A helical minibinder against NusB

This site asked a binder to cover a helical surface of small and nonpolar side chains while accommodating the amides and carboxylates around it. Burying the first kind of group can favor association, whereas burying the second costs hydration that a partner must repay. The target was the transcription antitermination protein NusB from Hyphomicrobiales, and the binder was a 68-residue miniprotein.

Target sequence: MTTPRRPPVARSAARLGAVQALYQMDVASSDVGETMAQFSSRAQGDNFENGDCGEADYKHLRLVAEGAVREQALLDPALDAILDKEWPLHRLDVTVRSILRAAAFEIYFMDKVPSRVALSEYVDVADAFFDGGDEPRFINGVLNTLARNRRPEEFTA

Starting binder: SLLEKLKGMSQEEIKKESVRAFEDDPKVFEEYSGMTSEEIREEISGYFSDETDINFVFALFKFLIKKL

All structures and effects on binding came from prediction, not measurement, and are presumably reasonable guesses.

At the start, the binder's second helix lay against target Ala10, Ala13, Gln20 and Phe39. Its fifth helix covered target Leu16 and Ala128 and presented lysines to target Glu121, Asp124, Asp127 and Asp131. Each design was made from, and compared with, the best so far, called the incumbent.

1. With Q11K, predicted binding was improved. Binder Gln11, in the second helix, had hydrogen-bonded to target Gln20 and Gln24. Lysine gave up those bonds, stayed against target Phe39 and made a backbone-to-backbone hydrogen bond with it, while binder Lys15 reached target Leu61. The gain may have reflected better seating of the helix. This design became the incumbent.

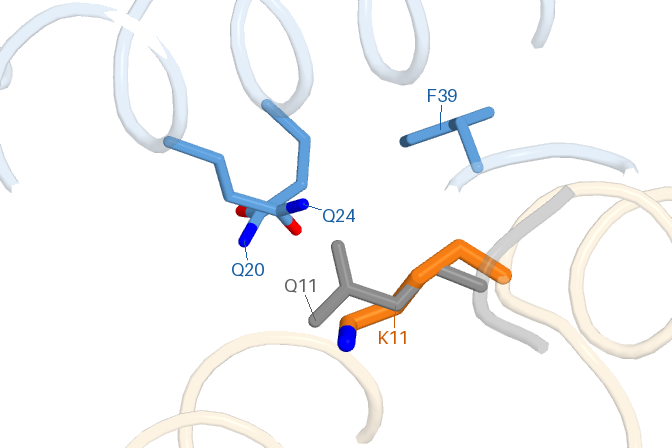
Q11K beside target Gln20, Gln24 and Phe39, with the old side chain gray, the new one orange and target residues blue. Dashes in these pictures mark polar contacts in a single prediction; the text counts only contacts that most of the models share.

2. The A59H design was predicted to bind far worse. Binder Ala59, in the fifth helix, had nestled against target Ala128 and Phe129. Histidine retained only Phe129, and binder Phe56 lost target Leu16. The larger, polar ring probably did not fit where a methyl group had allowed close approach.

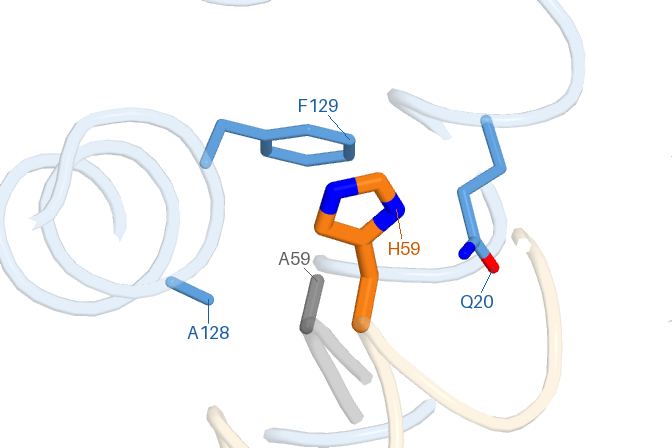
A59H with target Gln20, Ala128 and Phe129.

3. E13R+F56Y improved the modelled interface. Binder Glu13 had only grazed target Phe48, whereas arginine formed a salt bridge with target Glu49. In the fifth helix, Tyr56 preserved phenylalanine's contacts with target Leu16 and Gln20 and added Phe39. Either charge pairing or broader aromatic packing could have been responsible, and both edits were carried forward.

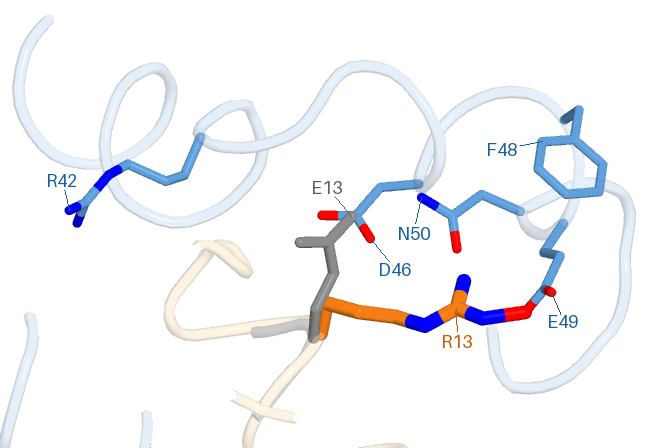
E13R near target Arg42, Phe48 and Glu49.

4. Predicted affinity was much lower for E12Q+K62D. Binder Glu12 had rested on target Phe39, Ser40 and Tyr58, and binder Lys62 had lain across target Ala128 to pair with Asp131. The variant could not be placed reliably. Aspartate facing aspartate was a plausible cause, although the edits were not separated.

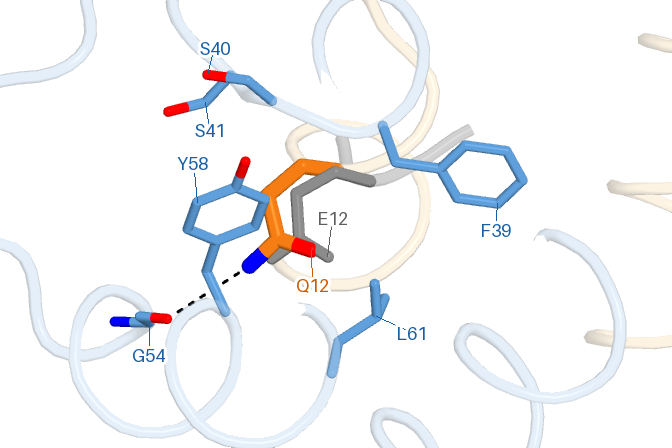
E12Q among target Phe39, Ser40 and Tyr58.

5. E17F+K67M was expected to be a much weaker binder. Neither residue at binder position 17 made lasting contact with the target. Binder Lys67, at the end of the fifth helix, had formed salt bridges with target Glu121 and Asp124, while methionine merely brushed target Val9. Losing the charge seemed the likelier explanation, but an effect of Phe17 on the binder itself remained possible.

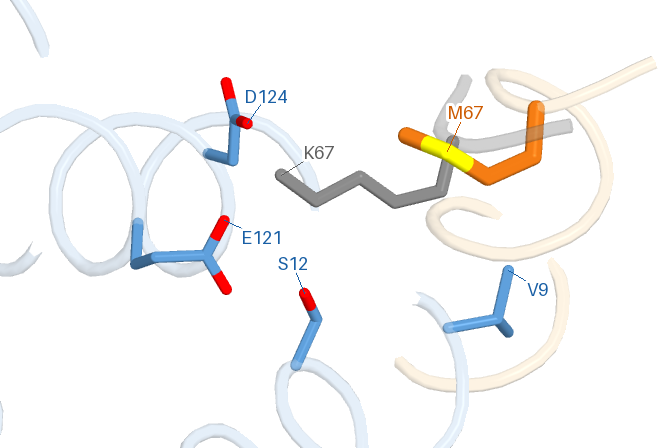
K67M with target Val9, Glu121 and Asp124.

6. K11L+F63L was predicted to bind better. In the incumbent's model, binder Lys11 had also reached target Gln20 and Gln24; leucine kept just the packing and backbone bond with target Phe39. In the fifth helix, Leu63 retained target Ser12, Leu16 and Asp124 but gave up phenylalanine's contacts with Ala13, Val125 and Ala128. A smaller contact area thus accompanied a better result, suggesting that fit mattered more than coverage. Both edits entered the incumbent.

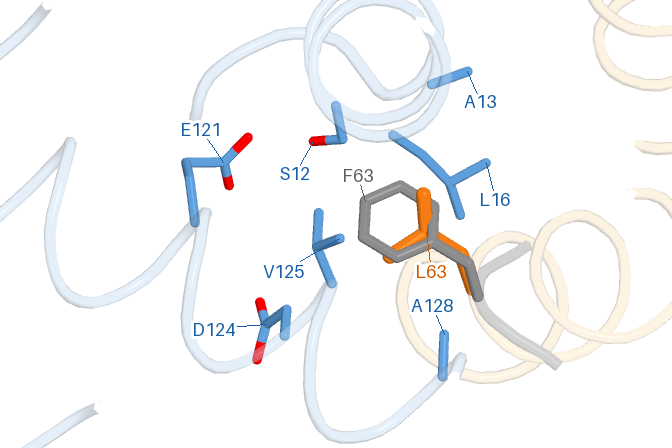
F63L among target Ser12, Ala13, Leu16, Asp124, Val125 and Ala128.

7. L11Q left predicted binding essentially unchanged. Glutamine preserved the packing and backbone bond with target Phe39 and added a hydrogen bond to target Gln24, while binder Tyr56 lost touch with Phe39. The new bond may only have repaid the cost of dehydrating the amides. Leu11 stayed.

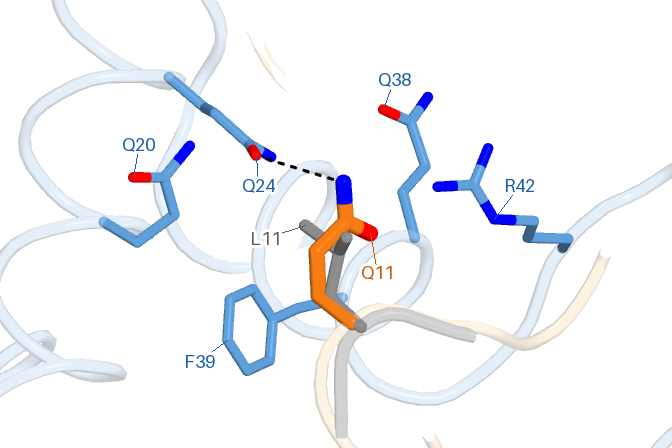
L11Q beside target Gln20, Gln24 and Phe39.

8. With G8N+E12L, the modelled interface deteriorated sharply. Binder Gly8, in the loop before the second helix, had scarcely met target Arg42, whereas Glu12 had sat on target Phe39, Ser40 and Tyr58. No dependable arrangement emerged for the variant. Either the loop's need for glycine's conformational freedom or the loss of the glutamate could have mattered.

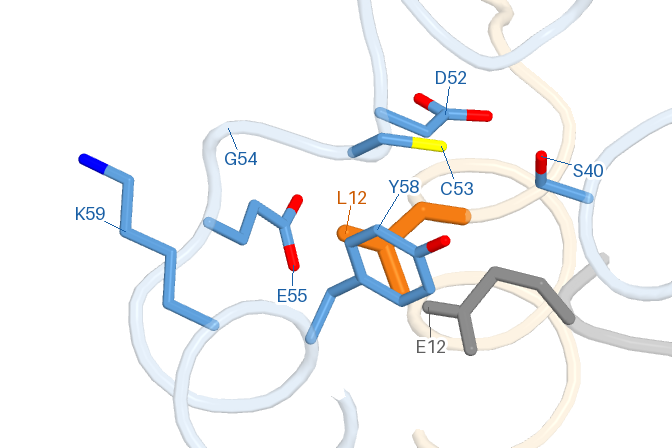
E12L near target Ser40, Glu55 and Tyr58, with the variant overlaid on the incumbent's pose.

9. R13F greatly reduced predicted binding, and the binder's position became uncertain. The contacts did not explain this, because binder Arg13 had no persistent target partner in the incumbent's model. Its earlier salt bridge to target Glu49 was therefore a doubtful anchor. This exposed position may simply have suited a charged residue better than a hydrophobic ring.

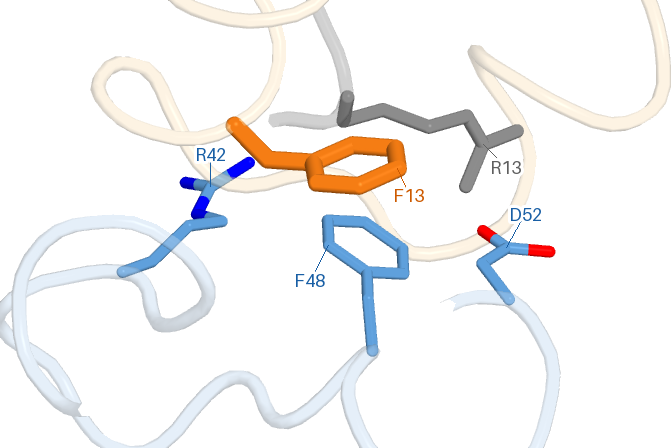
R13F near target Arg42, Phe48 and Asp52, with the variant overlaid on the incumbent's pose.

10. Predicted affinity fell steeply with K62E. Binder Lys62 had offered its aliphatic stem to target Ala128 and its ammonium group to target Asp131, and the glutamate variant found no convincing pose. This lone edit presumably turned attraction into repulsion, and it suggested that charge reversal could also have sufficed in design 4.

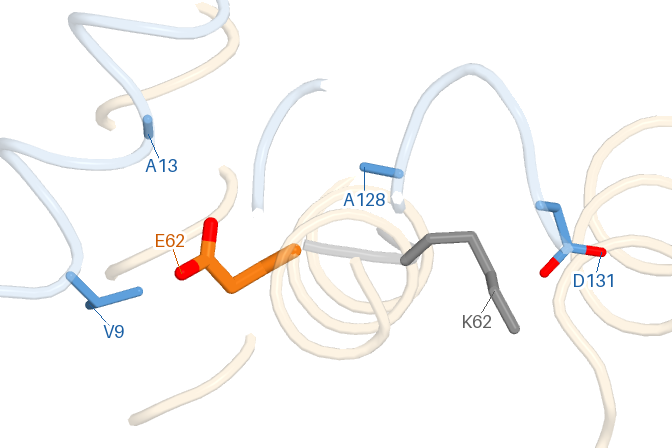
K62E with target Ala128 and Asp131, with the variant overlaid on the incumbent's pose.

11. The L11I+V19L design was predicted to bind much worse. Isoleucine still touched target Phe39 but lacked leucine's backbone bond to it. Further along the second helix, Leu19 extended valine's contact with target Ala10 to Val9 and Ala13, while binder Lys15 lost target Ala14 and Leu61. Branching near the backbone at position 11, or extra bulk at 19, may have displaced the helix.

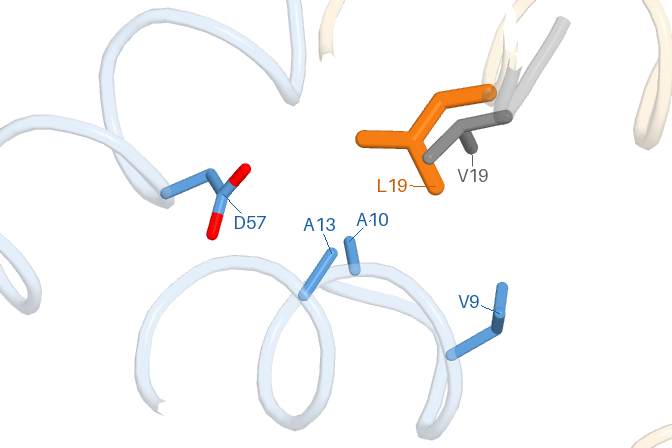
V19L against target Val9, Ala10 and Ala13, with the old binder overlaid on the new pose.

12. For G8E+S10Q, predicted binding was greatly reduced. Both edits lay in the binder loop, where Gly8 had skimmed target Arg42 and Ser10 had fitted against target Ser40 and Ser41. No trustworthy complex was obtained. Longer side chains may have crowded or reshaped the loop, though neither edit could be blamed alone.

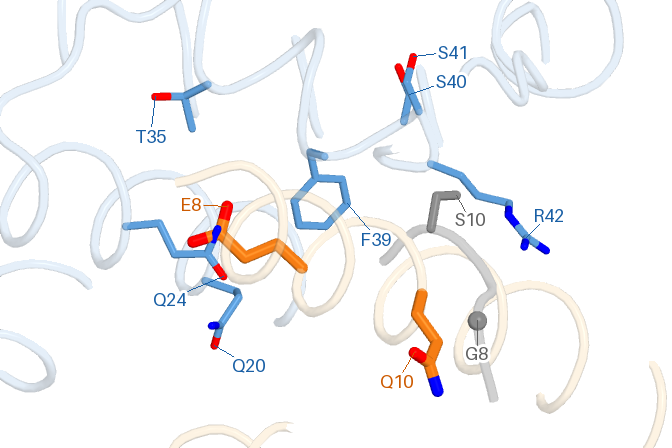
G8E+S10Q near target Ser40, Ser41 and Arg42, with the variant overlaid on the incumbent's pose.

13. The reversion L63F was expected to give a weaker binder. Phenylalanine kept target Ser12 and Leu16 and exchanged Asp124 for Ala13. Nearby, binder Lys66 lost its packing against target Asp124, and binder Lys67 lost its salt bridge to target Glu121. The ring may have held the helix end away from its acidic partners. The comparison supported a contribution from Leu63 in design 6.

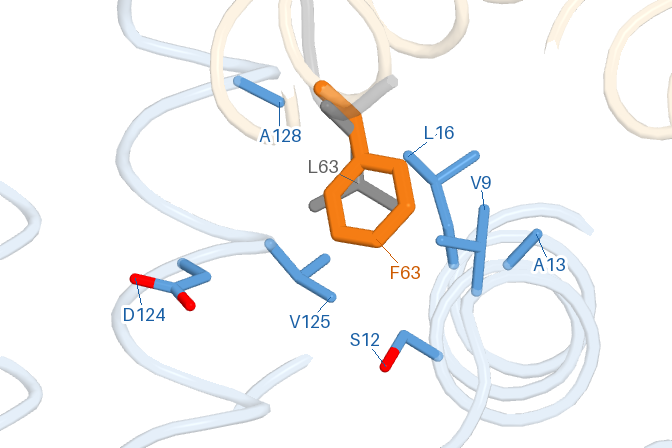
L63F among target Ser12, Ala13, Leu16 and Asp124.

14. G8L+K62L made the modelled interface deteriorate severely, leaving no well-defined binding mode. Leucine at binder position 62 might have covered target Ala128 as lysine had, but could not pair with target Asp131. Since the loop glycine near target Arg42 was also replaced, the cost of merely removing the charge remained unknown.

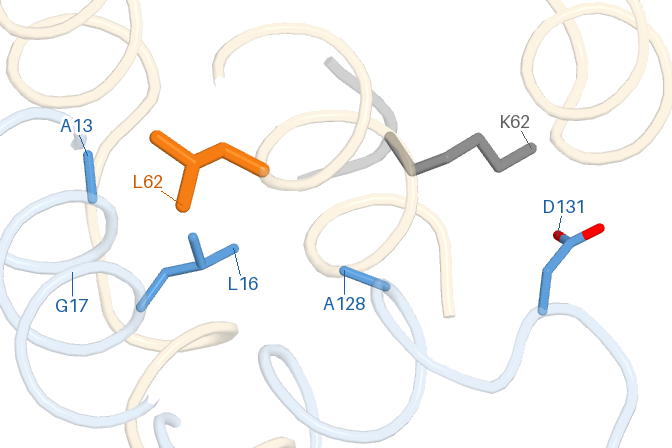
K62L with target Ala128 and Asp131, with the variant overlaid on the incumbent's pose.

15. Predicted affinity was far lower with L63Y. Tyrosine hydrogen-bonded to target Ser12, kept Asp124 and reached Val9, but abandoned leucine's contact with target Leu16. A new salt bridge between binder Asp53 and target Arg42 did not compensate. As with phenylalanine, the ring was probably too bulky, and here it also sacrificed nonpolar packing.

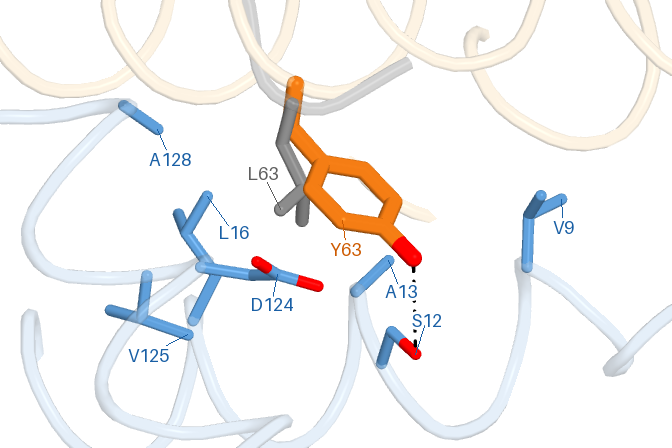
L63Y among target Val9, Ser12, Leu16 and Asp124.

16. E12L+K16Q was predicted to bind worse. Leucine reproduced binder Glu12's backbone bond to target Phe39 and its packing on Phe39, Ser40 and Tyr58. Binder Lys16 had lain at the fringe of target Asp52 and Glu55, whereas glutamine grazed target Phe48, so weaker electrostatic attraction may have contributed. That a pose survived with Leu12 cast suspicion on the glycine edit in design 8.

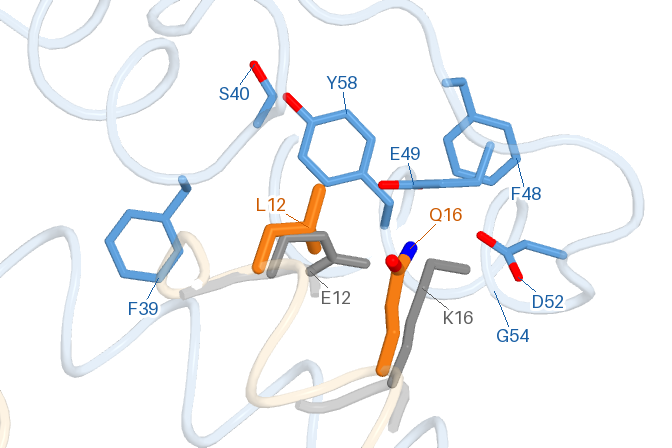
E12L+K16Q near target Phe39, Phe48, Asp52 and Tyr58.

The best design overall was design 6, carrying Q11L+E13R+F56Y+F63L relative to the start. It was predicted to bind far better than the starting binder, with a confidently modelled interface.

Final binder: SLLEKLKGMSLERIKKESVRAFEDDPKVFEEYSGMTSEEIREEISGYFSDETDINYVFALFKLLIKKL

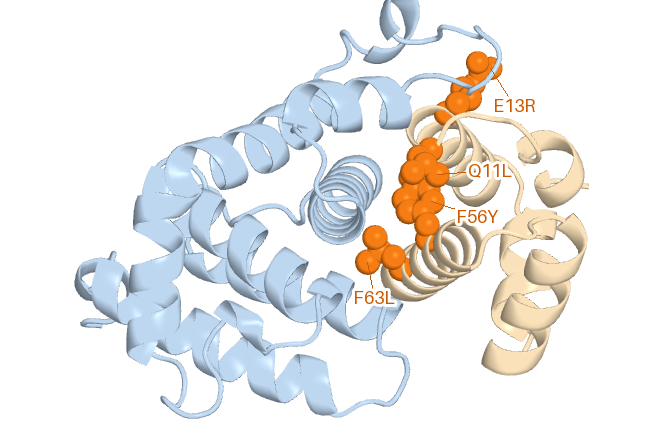
The final complex, with the target pale blue, the binder pale orange and side chains that differ from the start as orange spheres.

The predictions favored a closely fitting fifth helix with positive charge along its edge. Binder position 59 preferred alanine to histidine against target Ala128 and Phe129, and position 63 preferred leucine to an aromatic ring beside target Ser12 and Leu16. Tyr56 spanned target Leu16, Gln20 and Phe39, though its benefit was never isolated. Binder Lys62, Lys66 and Lys67 met the target's acidic patch, with the clearest evidence for Lys62 opposite Asp131.

On the second helix, the favored arrangement held binder positions 11 and 12 against target Phe39 through packing and backbone hydrogen bonds. Leucine and glutamine served about equally at 11, and arginine was much preferred to phenylalanine at 13. Results from paired edits argued more tentatively for keeping binder Gly8, Ser10, Glu12, Lys16 and Val19. Above all, the predictions disfavored an acid at position 62 and bulky rings at 59 and 63, even when a ring brought a new hydrogen bond.